# Reading an antibody's interface with a lipoyl domain

The surface this antibody Fv covers is a patch of short strands and loops, where small hydrophobic side chains lie among acids and arginines. It belongs to a lipoyl domain-containing protein from Actinomadura.

Target sequence: MESALVPLVVPQLGTAMDEVAVSRWLVQVGDAVRRGDPVVEIEAAKATSELEAPVDGVVTAIHVAEDAEIEVGQLLAEFEDRS

Starting design: VH: QVQLVQSGAEVKKPGSSVKVSCKASGGTSDYSTIGWVRQAPGQGLEWVGSVFPTLDVTNYARKFQGRVTITADKSSNIAYMELTSLRFEDTAVYYCARSDFDFDKSGGRSGFSPMEVWGQGTTVTVSS VL: QSALTQPPSASGSPGQSVTISCTGTYNNIGRFDFVSWYQQHAGKVPKLMIFEVSNRPSGVPDRFSGSKSGNTASLTVSGLQAEDEADYYCSSKDTRIQEYVFGGGTKLTVL

Modelled complex:
Amino acid sequence: MESALVPLVVPQLGTAMDEVAVSRWLVQVGDAVRRGDPVVEIEAAKATSELEAPVDGVVTAIHVAEDAEIEVGQLLAEFEDRS
Amino acid sequence: QVQLVQSGAEVKKPGSSVKVSCKASGGTSDYSTIGWVRQAPGQGLEWVGSVFPTLDVTNYARKFQGRVTITADKSSNIAYMELTSLRFEDTAVYYCARSDFDFDKSGGRSGFSPMEVWGQGTTVTVSS
Amino acid sequence: QSALTQPPSASGSPGQSVTISCTGTYNNIGRFDFVSWYQQHAGKVPKLMIFEVSNRPSGVPDRFSGSKSGNTASLTVSGLQAEDEADYYCSSKDTRIQEYVFGGGTKLTVL
């Protein structure tokens, strides 16, 4: 059985996207996640946002370390949909 | 009705290695993690690391990074923990424990599953 | 040095209530509901008593309850019985380092 990999990418958070970074990963590769649950905190312009799991499934990859600077559209993580 | 059965007690010399096995019986799940927890004589519980067999993903406590290897053979339902460069302080009972995540059960937090099923423990004694 | 701080001992008489505390940080207790409690009788394997702060697995008596306030979790054993004499460990997942962590344990004595 093959499941599609679902990406989590950096969304547009505002008009100025310099100094955007991963603040903290809330999950690790191999963790089961529920759609809508927070998986990563990112910091932009000294404000913290949480990004959410896009599916019920398992974290299959994390591509960006904590404190790494990131930009809109950058791939952060991948998930295997449980279906 | 899941049971975890561990390999027998080991007596080892300092500087050697030990490999403990943990066989699961009574069921399998694609969302199961096998954790390893040790307890030195008269001391508390200490997490060593874990493996997620479905993706062959491991996590190790930083204290053990570089000396521990945790593996799983999904086809046989056996997980292994190998600890190298043994010291007297590694004398402990080593437990395996299984955590399951159930998407169909209400509750259950993303990123967390408790260690509900425990093996009987394997005593490892490091002595010269 | 345990990542979660528990009192080393607690005691009570049969029928009383005893509360065991478990103090950590925002990253390991405060942010998420990842706290579990394990009971270990002398010479026995640990047994899960509470998970997700306050949930009981099937078969655990309802006189065992859990709660959390800020960075401190609590296990309360009400209607204390002789068989409750055991070591009790809290545990959680530290989301900053992605490690499971345990408290140092509390020896509960039933007087």

Every structure and outcome here comes from computation, and none has been tested at the bench.

H: and L: mark the binder's heavy and light chains, numbered sequentially, and unprefixed residues are the target's. Each candidate is built on and compared with the baseline, the best design so far.

## Candidate 1

Problem: Is predicted binding impaired by H:Gly111→Arg with L:Thr95→Ile?

Solution: No, it's preserved, and the baseline stays. In CDR-H3, the glycine's backbone hydrogen bond with Ala32 gives way to an arginine that bonds to Leu26's backbone and rests on Val27, Val33 and Asp37. Two bonds to Arg34 disappear nearby, so gains and losses may cancel. Position L:95 remains peripheral.

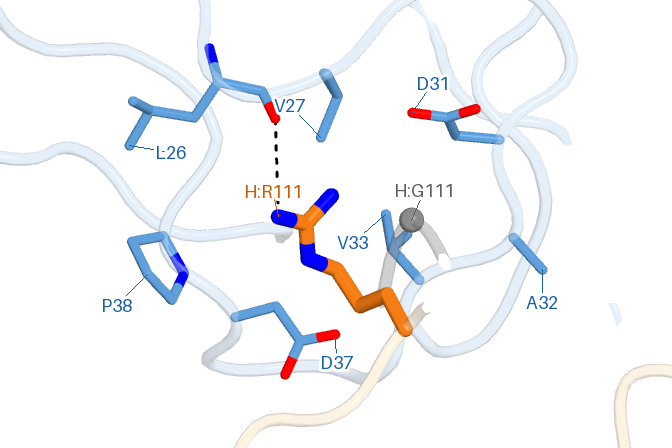
H:Gly111→Arg near Leu26, Val27, Ala32 and Asp37, with the old binder laid onto the new pose (old side chain gray, new orange, target blue). In every panel, a dashed line is a polar contact in that particular model; some don't hold up in repeat predictions, and the text doesn't count them.

## Candidate 2

Problem: True or false: H:Phe103→Glu with H:Gly107→Tyr weakens predicted binding.

Solution: True, and severely. No reliable pose emerges. In the baseline, the CDR-H3 phenylalanine lies against Ala32, Val33, Asp56, Gly57 and Arg82. Glutamate would replace that broad ring with a negative charge near Asp56, though the tyrosine could also disturb a loop whose glycine bonded to Arg34.

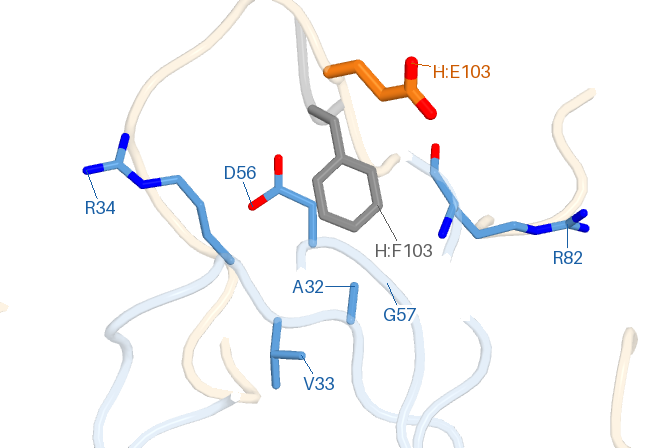
H:Phe103→Glu beside Ala32, Asp56, Gly57 and Arg82.

## Candidate 3

Problem: Does H:Phe52→His with L:Arg31→His undermine what the baseline does well?

Solution: Yes, the prediction is worse. In CDR-L1, salt bridges to Glu41 and Glu50 shrink to one hydrogen bond with Glu50, as expected of a shorter, mostly neutral side chain. In CDR-H2, H:His52 bonds to Gly30's backbone but loses the phenylalanine's contact with Val58. Either could be costly.

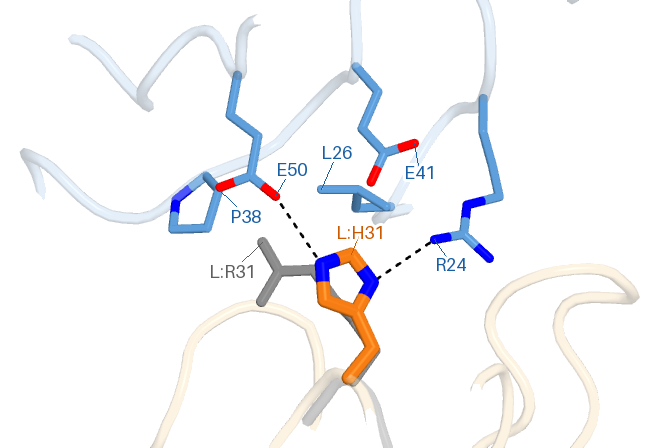
L:Arg31→His near Arg24, Glu41 and Glu50.

## Candidate 4

Problem: Is H:Val57→Ala with H:Lys105→Arg an upgrade?

Solution: Yes, it's a predicted upgrade, and both changes enter the baseline. The contacts don't readily explain it: H:57 still touches Val29, and H:105 keeps its backbone bond to Arg34. Elsewhere, H:Asn59 settles against Gln28 and L:Arg31 against Leu26, while a few other contacts lapse.

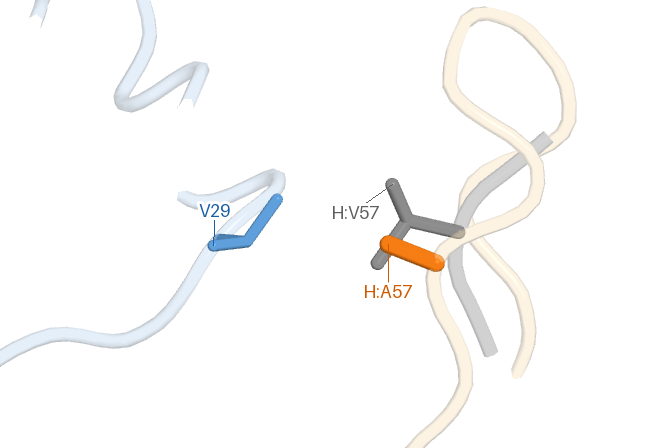
H:Val57→Ala next to Val29.

## Candidate 5

Problem: Could you kindly tell me whether L:Arg96→Asp with L:Gln98→Leu improves affinity?

Solution: Yes, predicted affinity improves, and both CDR-L3 changes carry forward. An arginine pressed against the like-charged Arg24 becomes an aspartate that forms a salt bridge with it. L:Leu98 gives up the glutamine's bond to Trp25's backbone and its Val27 contact for hydrophobic contact with Leu26. Both make chemical sense, but their shares can't be separated.

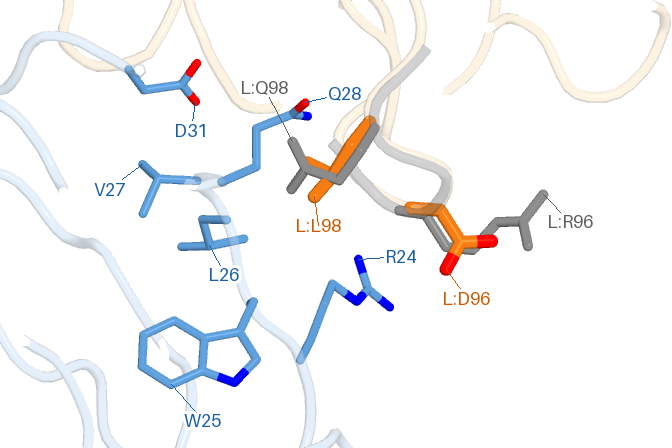
L:Gln98→Leu and L:Arg96→Asp beside Arg24, Trp25, Leu26 and Val27.

## Candidate 6

Problem: Quick check on H:Arg109→Gly with H:Ser110→Pro: gain, loss, or wash?

Solution: A predicted gain, and this becomes the baseline. Serine's hydrogen bonds to Arg34 and Asp37 go, and proline nestles against Val27, Asp37 and Pro38. H:109 only grazes the target either way. Proline's rigidity and glycine's freedom may together seat CDR-H3 better. H:Phe101 now reaches Val33, L:Leu98 reaches Val27, and L:Lys93 bonds to Leu26's backbone.

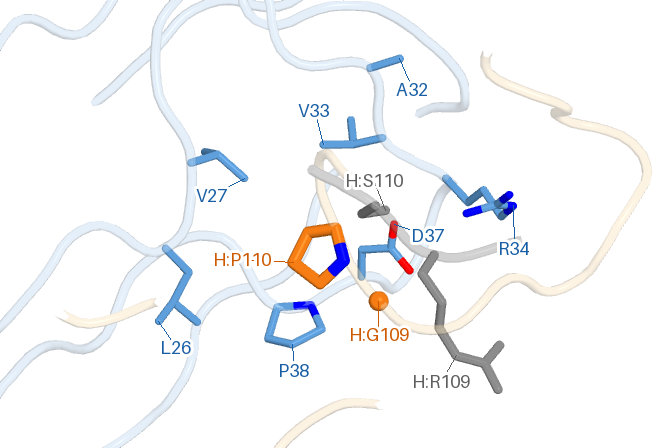
H:Ser110→Pro and H:Arg109→Gly near Val27, Arg34, Asp37 and Pro38.

## Candidate 7

Problem: Is binding impaired by H:Leu55→Arg with H:Phe103→Tyr?

Solution: Yes, it's predicted to be impaired. H:Arg55 keeps the Thr60 contact and adds a salt bridge with Glu80. The tyrosine bonds to Gly57's backbone but leaves Ala32. New polar contacts may not repay a shifted ring.

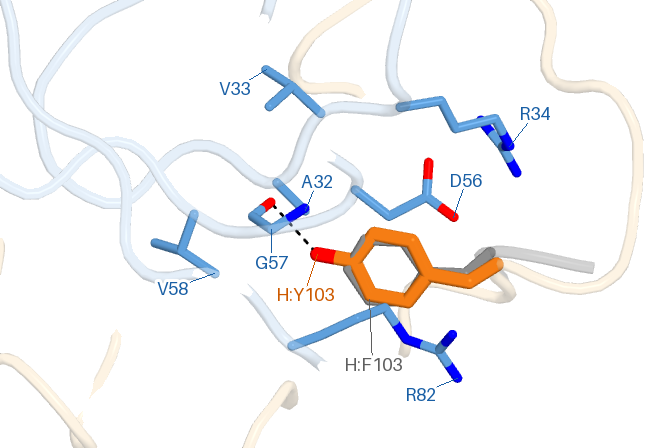
H:Phe103→Tyr among Ala32, Asp56, Gly57 and Arg82.

## Candidate 8

Problem: True or false: H:Leu55→Asn with L:Asp96→Phe makes a weaker binder.

Solution: True, it's expected to be weaker. The small, polar asparagine loses leucine's contact with Thr60 and only brushes its surroundings. Phenylalanine lies against Arg24 but cannot replace the salt bridge.

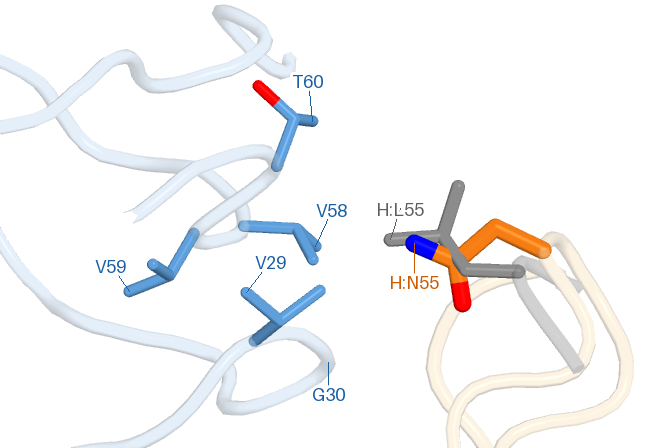
H:Leu55→Asn near Val29, Val58 and Thr60.

## Candidate 9

Problem: Does L:Asp96→Lys with L:Leu98→Tyr undermine the baseline?

Solution: Yes, modelled binding suffers. Lysine shares Arg24's charge and hardly meets it, so the salt bridge is gone. Tyrosine moves off Leu26 and Val27 onto Trp25 and Gln28, bonding to Trp25's backbone and Glu66. Those additions apparently don't cover the losses.

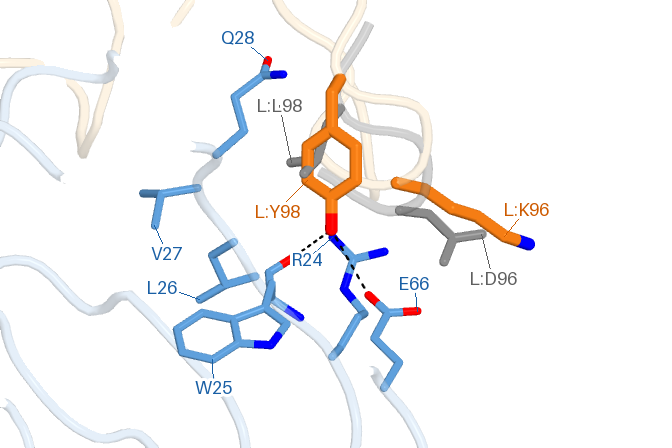
L:Leu98→Tyr and L:Asp96→Lys near Arg24, Trp25, Gln28 and Glu66.

## Candidate 10

Problem: Is H:Asp104→Trp with H:Gly109→Asn an upgrade?

Solution: No, it's a steep predicted downgrade. Tryptophan forfeits aspartate's salt bridge with Arg82, and asparagine adds no firm contact. H:Phe101 leaves Val33 and Arg34, and H:Pro110 leaves Val27, suggesting that CDR-H3 sits less well as a whole.

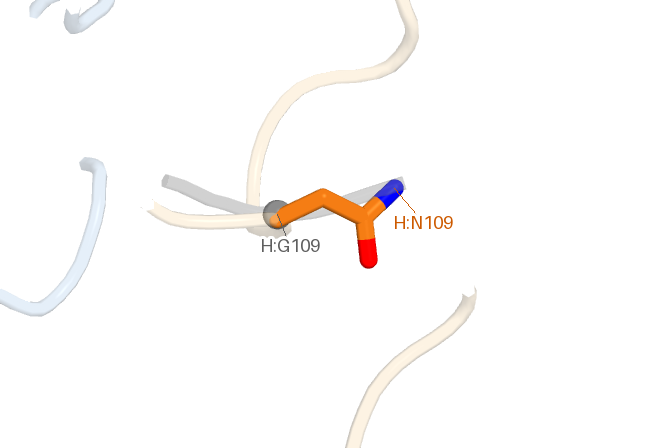
H:Gly109→Asn, with no target residue near enough to draw.

## Candidate 11

Problem: Would you tell me whether H:Asn59→Thr with H:Phe103→Tyr improves affinity?

Solution: No, computed affinity drops. In CDR-H2, threonine still touches Gln28 but loses asparagine's hydrogen bond to it. Tyrosine again trades Ala32 for a bond to Gly57. Two setbacks with different partners cast suspicion on the hydroxyl without isolating it.

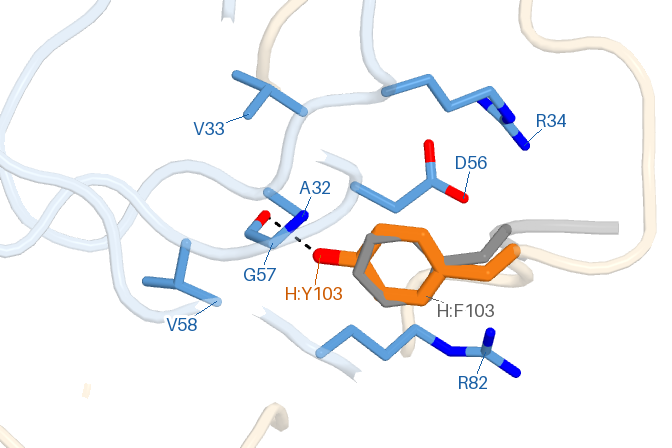
H:Phe103→Tyr beside Ala32, Gly57 and Arg82.

## Candidate 12

Problem: H:Gly109→Ala with L:Arg31→Asn: gain, loss, or wash?

Solution: A large predicted loss. Asparagine, short and neutral, gives up both glutamate salt bridges and the Leu26 contact. That seems the likelier cause, since H:Ala109 gains a backbone bond to Arg34, although losing glycine could also strain the loop.

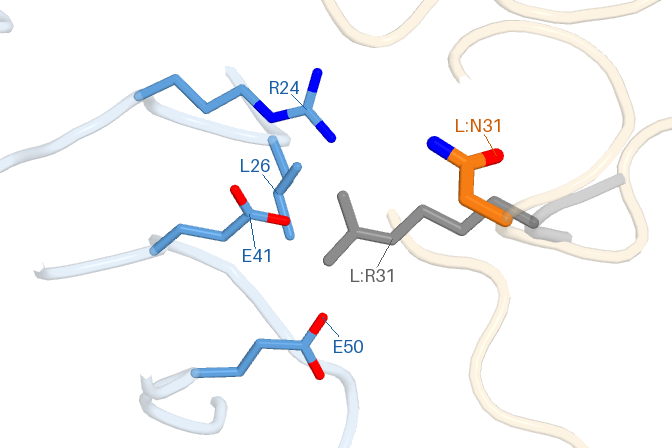
L:Arg31→Asn near Leu26, Glu41 and Glu50.

## Candidate 13

Problem: Is binding impaired by H:Phe103→Leu with L:Phe32→Tyr?

Solution: Yes, badly, in the prediction. Leucine gains a backbone bond to Arg34 but keeps only Asp56 of the ring's four partners, so hydrophobicity alone appears insufficient. L:32 stays on Pro38, while the bonds from H:Asp102 to Arg34 and L:Asn27 to Arg24 vanish.

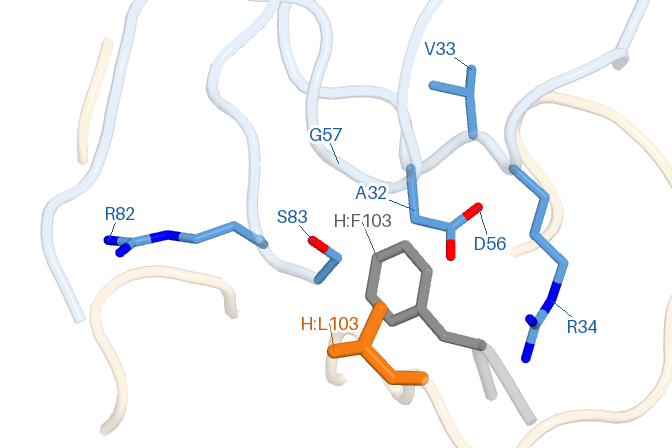
H:Phe103→Leu near Ala32, Arg34, Asp56 and Arg82.

## Candidate 14

Problem: True or false: H:Phe103→Arg with L:Arg31→Leu makes a weaker binder.

Solution: True, it's predicted to be far weaker. With no trustworthy pose, we can reason only from the baseline. Arginine would replace the ring with a positive charge beside Arg82, and leucine cannot pair with Glu41 or Glu50.

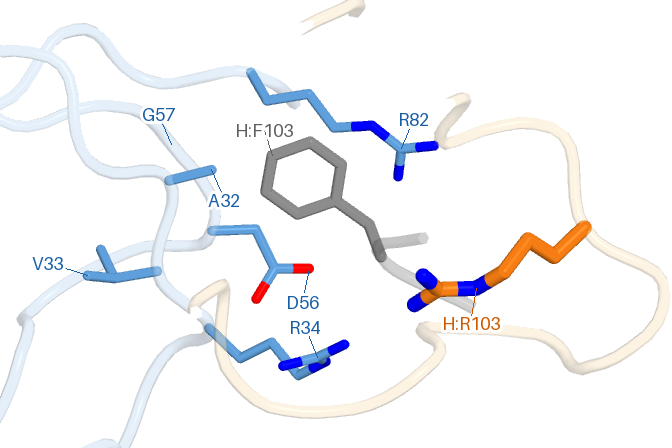
H:Phe103→Arg laid onto the earlier design's pose, near Asp56, Gly57 and Arg82.

## Candidate 15

Problem: Does H:Ser106→Thr with L:Thr95→Val undermine the baseline?

Solution: No, it keeps pace in the prediction, and the baseline is retained. H:106 loses only a glancing contact with Arg34, while valine settles onto Leu26. Both sit at the rim, where conservative changes plausibly matter little.

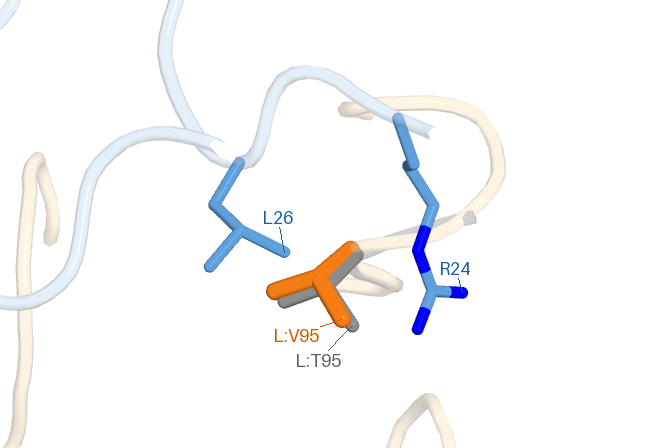
L:Thr95→Val beside Arg24 and Leu26.

## Candidate 16

Problem: Is L:Arg31→Tyr with L:Lys93→Phe an upgrade?

Solution: No, it's a major predicted downgrade, and the pose is uncertain. The two positive side chains paired with Glu41, Glu50 and Asp31. Neutral rings would leave all three acids without those partners.

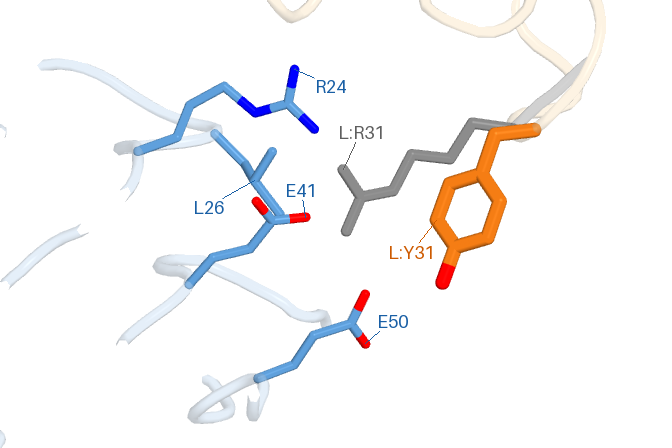
L:Arg31→Tyr laid onto the earlier design's pose, near Glu41 and Glu50.

## Candidate 17

Problem: May I ask whether H:Phe103→Leu with H:Arg105→Tyr improves affinity?

Solution: No, predicted affinity drops. Leucine makes a backbone bond to Arg34 but none of the ring's packing contacts, and tyrosine loses arginine's backbone bond to Arg34. H:Phe101 and H:Asp102 also release that residue, consistent with a loosened CDR-H3.

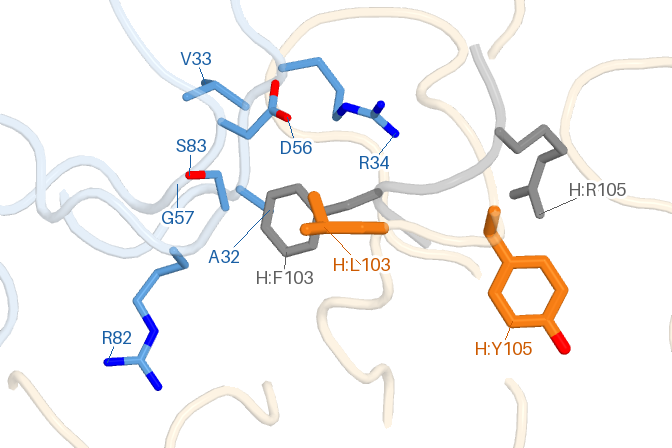
H:Phe103→Leu and H:Arg105→Tyr near Arg34, Asp56 and Arg82.

## What this target wants

The best design is candidate 6, which is predicted to bind far better than the start and has a confidently modelled interface. It carries H:Val57→Ala, H:Lys105→Arg, H:Arg109→Gly, H:Ser110→Pro, L:Arg96→Asp and L:Gln98→Leu.

Final design: VH: QVQLVQSGAEVKKPGSSVKVSCKASGGTSDYSTIGWVRQAPGQGLEWVGSVFPTLDATNYARKFQGRVTITADKSSNIAYMELTSLRFEDTAVYYCARSDFDFDRSGGGPGFSPMEVWGQGTTVTVSS VL: QSALTQPPSASGSPGQSVTISCTGTYNNIGRFDFVSWYQQHAGKVPKLMIFEVSNRPSGVPDRFSGSKSGNTASLTVSGLQAEDEADYYCSSKDTDILEYVFGGGTKLTVL

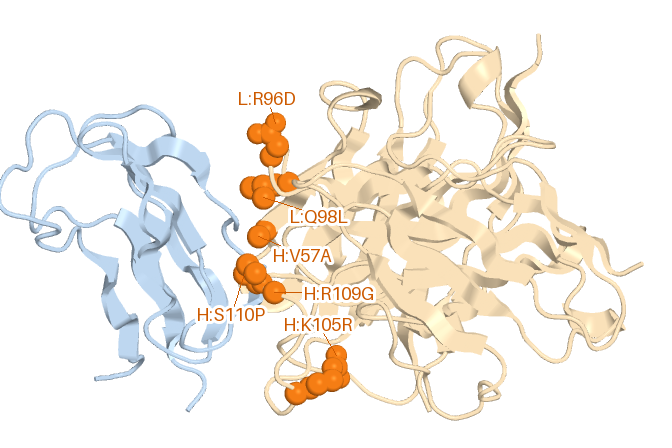
The final complex, with the target pale blue, the binder pale orange and side chains that differ from the start as orange spheres.

Because changes come in pairs, preferences at single positions are inferences. In CDR-H3, the predictions favor phenylalanine at H:103, spanning Ala32, Asp56, Gly57 and Arg82, with H:Asp104 pairing with Arg82. They also favor H:Gly109 followed by a proline that meets Val27 and Pro38. H:Phe101 and backbone bonds to Arg34 and Ala32 complete this loop's hold.

On the light chain, they favor complementary charges: L:Arg31 for Glu41 and Glu50, L:Lys93 for Asp31, and L:Asp96 for Arg24. Hydrophobic L:Leu98 suits Leu26 and Val27. In CDR-H2, they favor keeping H:Phe52 on Val58, H:Leu55 on Thr60 and H:Asn59 bonded to Gln28.

L:95 and H:106 appear to tolerate modest changes. The predictions argue against replacing the H:103 ring, even with tyrosine, against removing salt bridges, and against assuming that an extra hydrogen bond will make up for lost packing.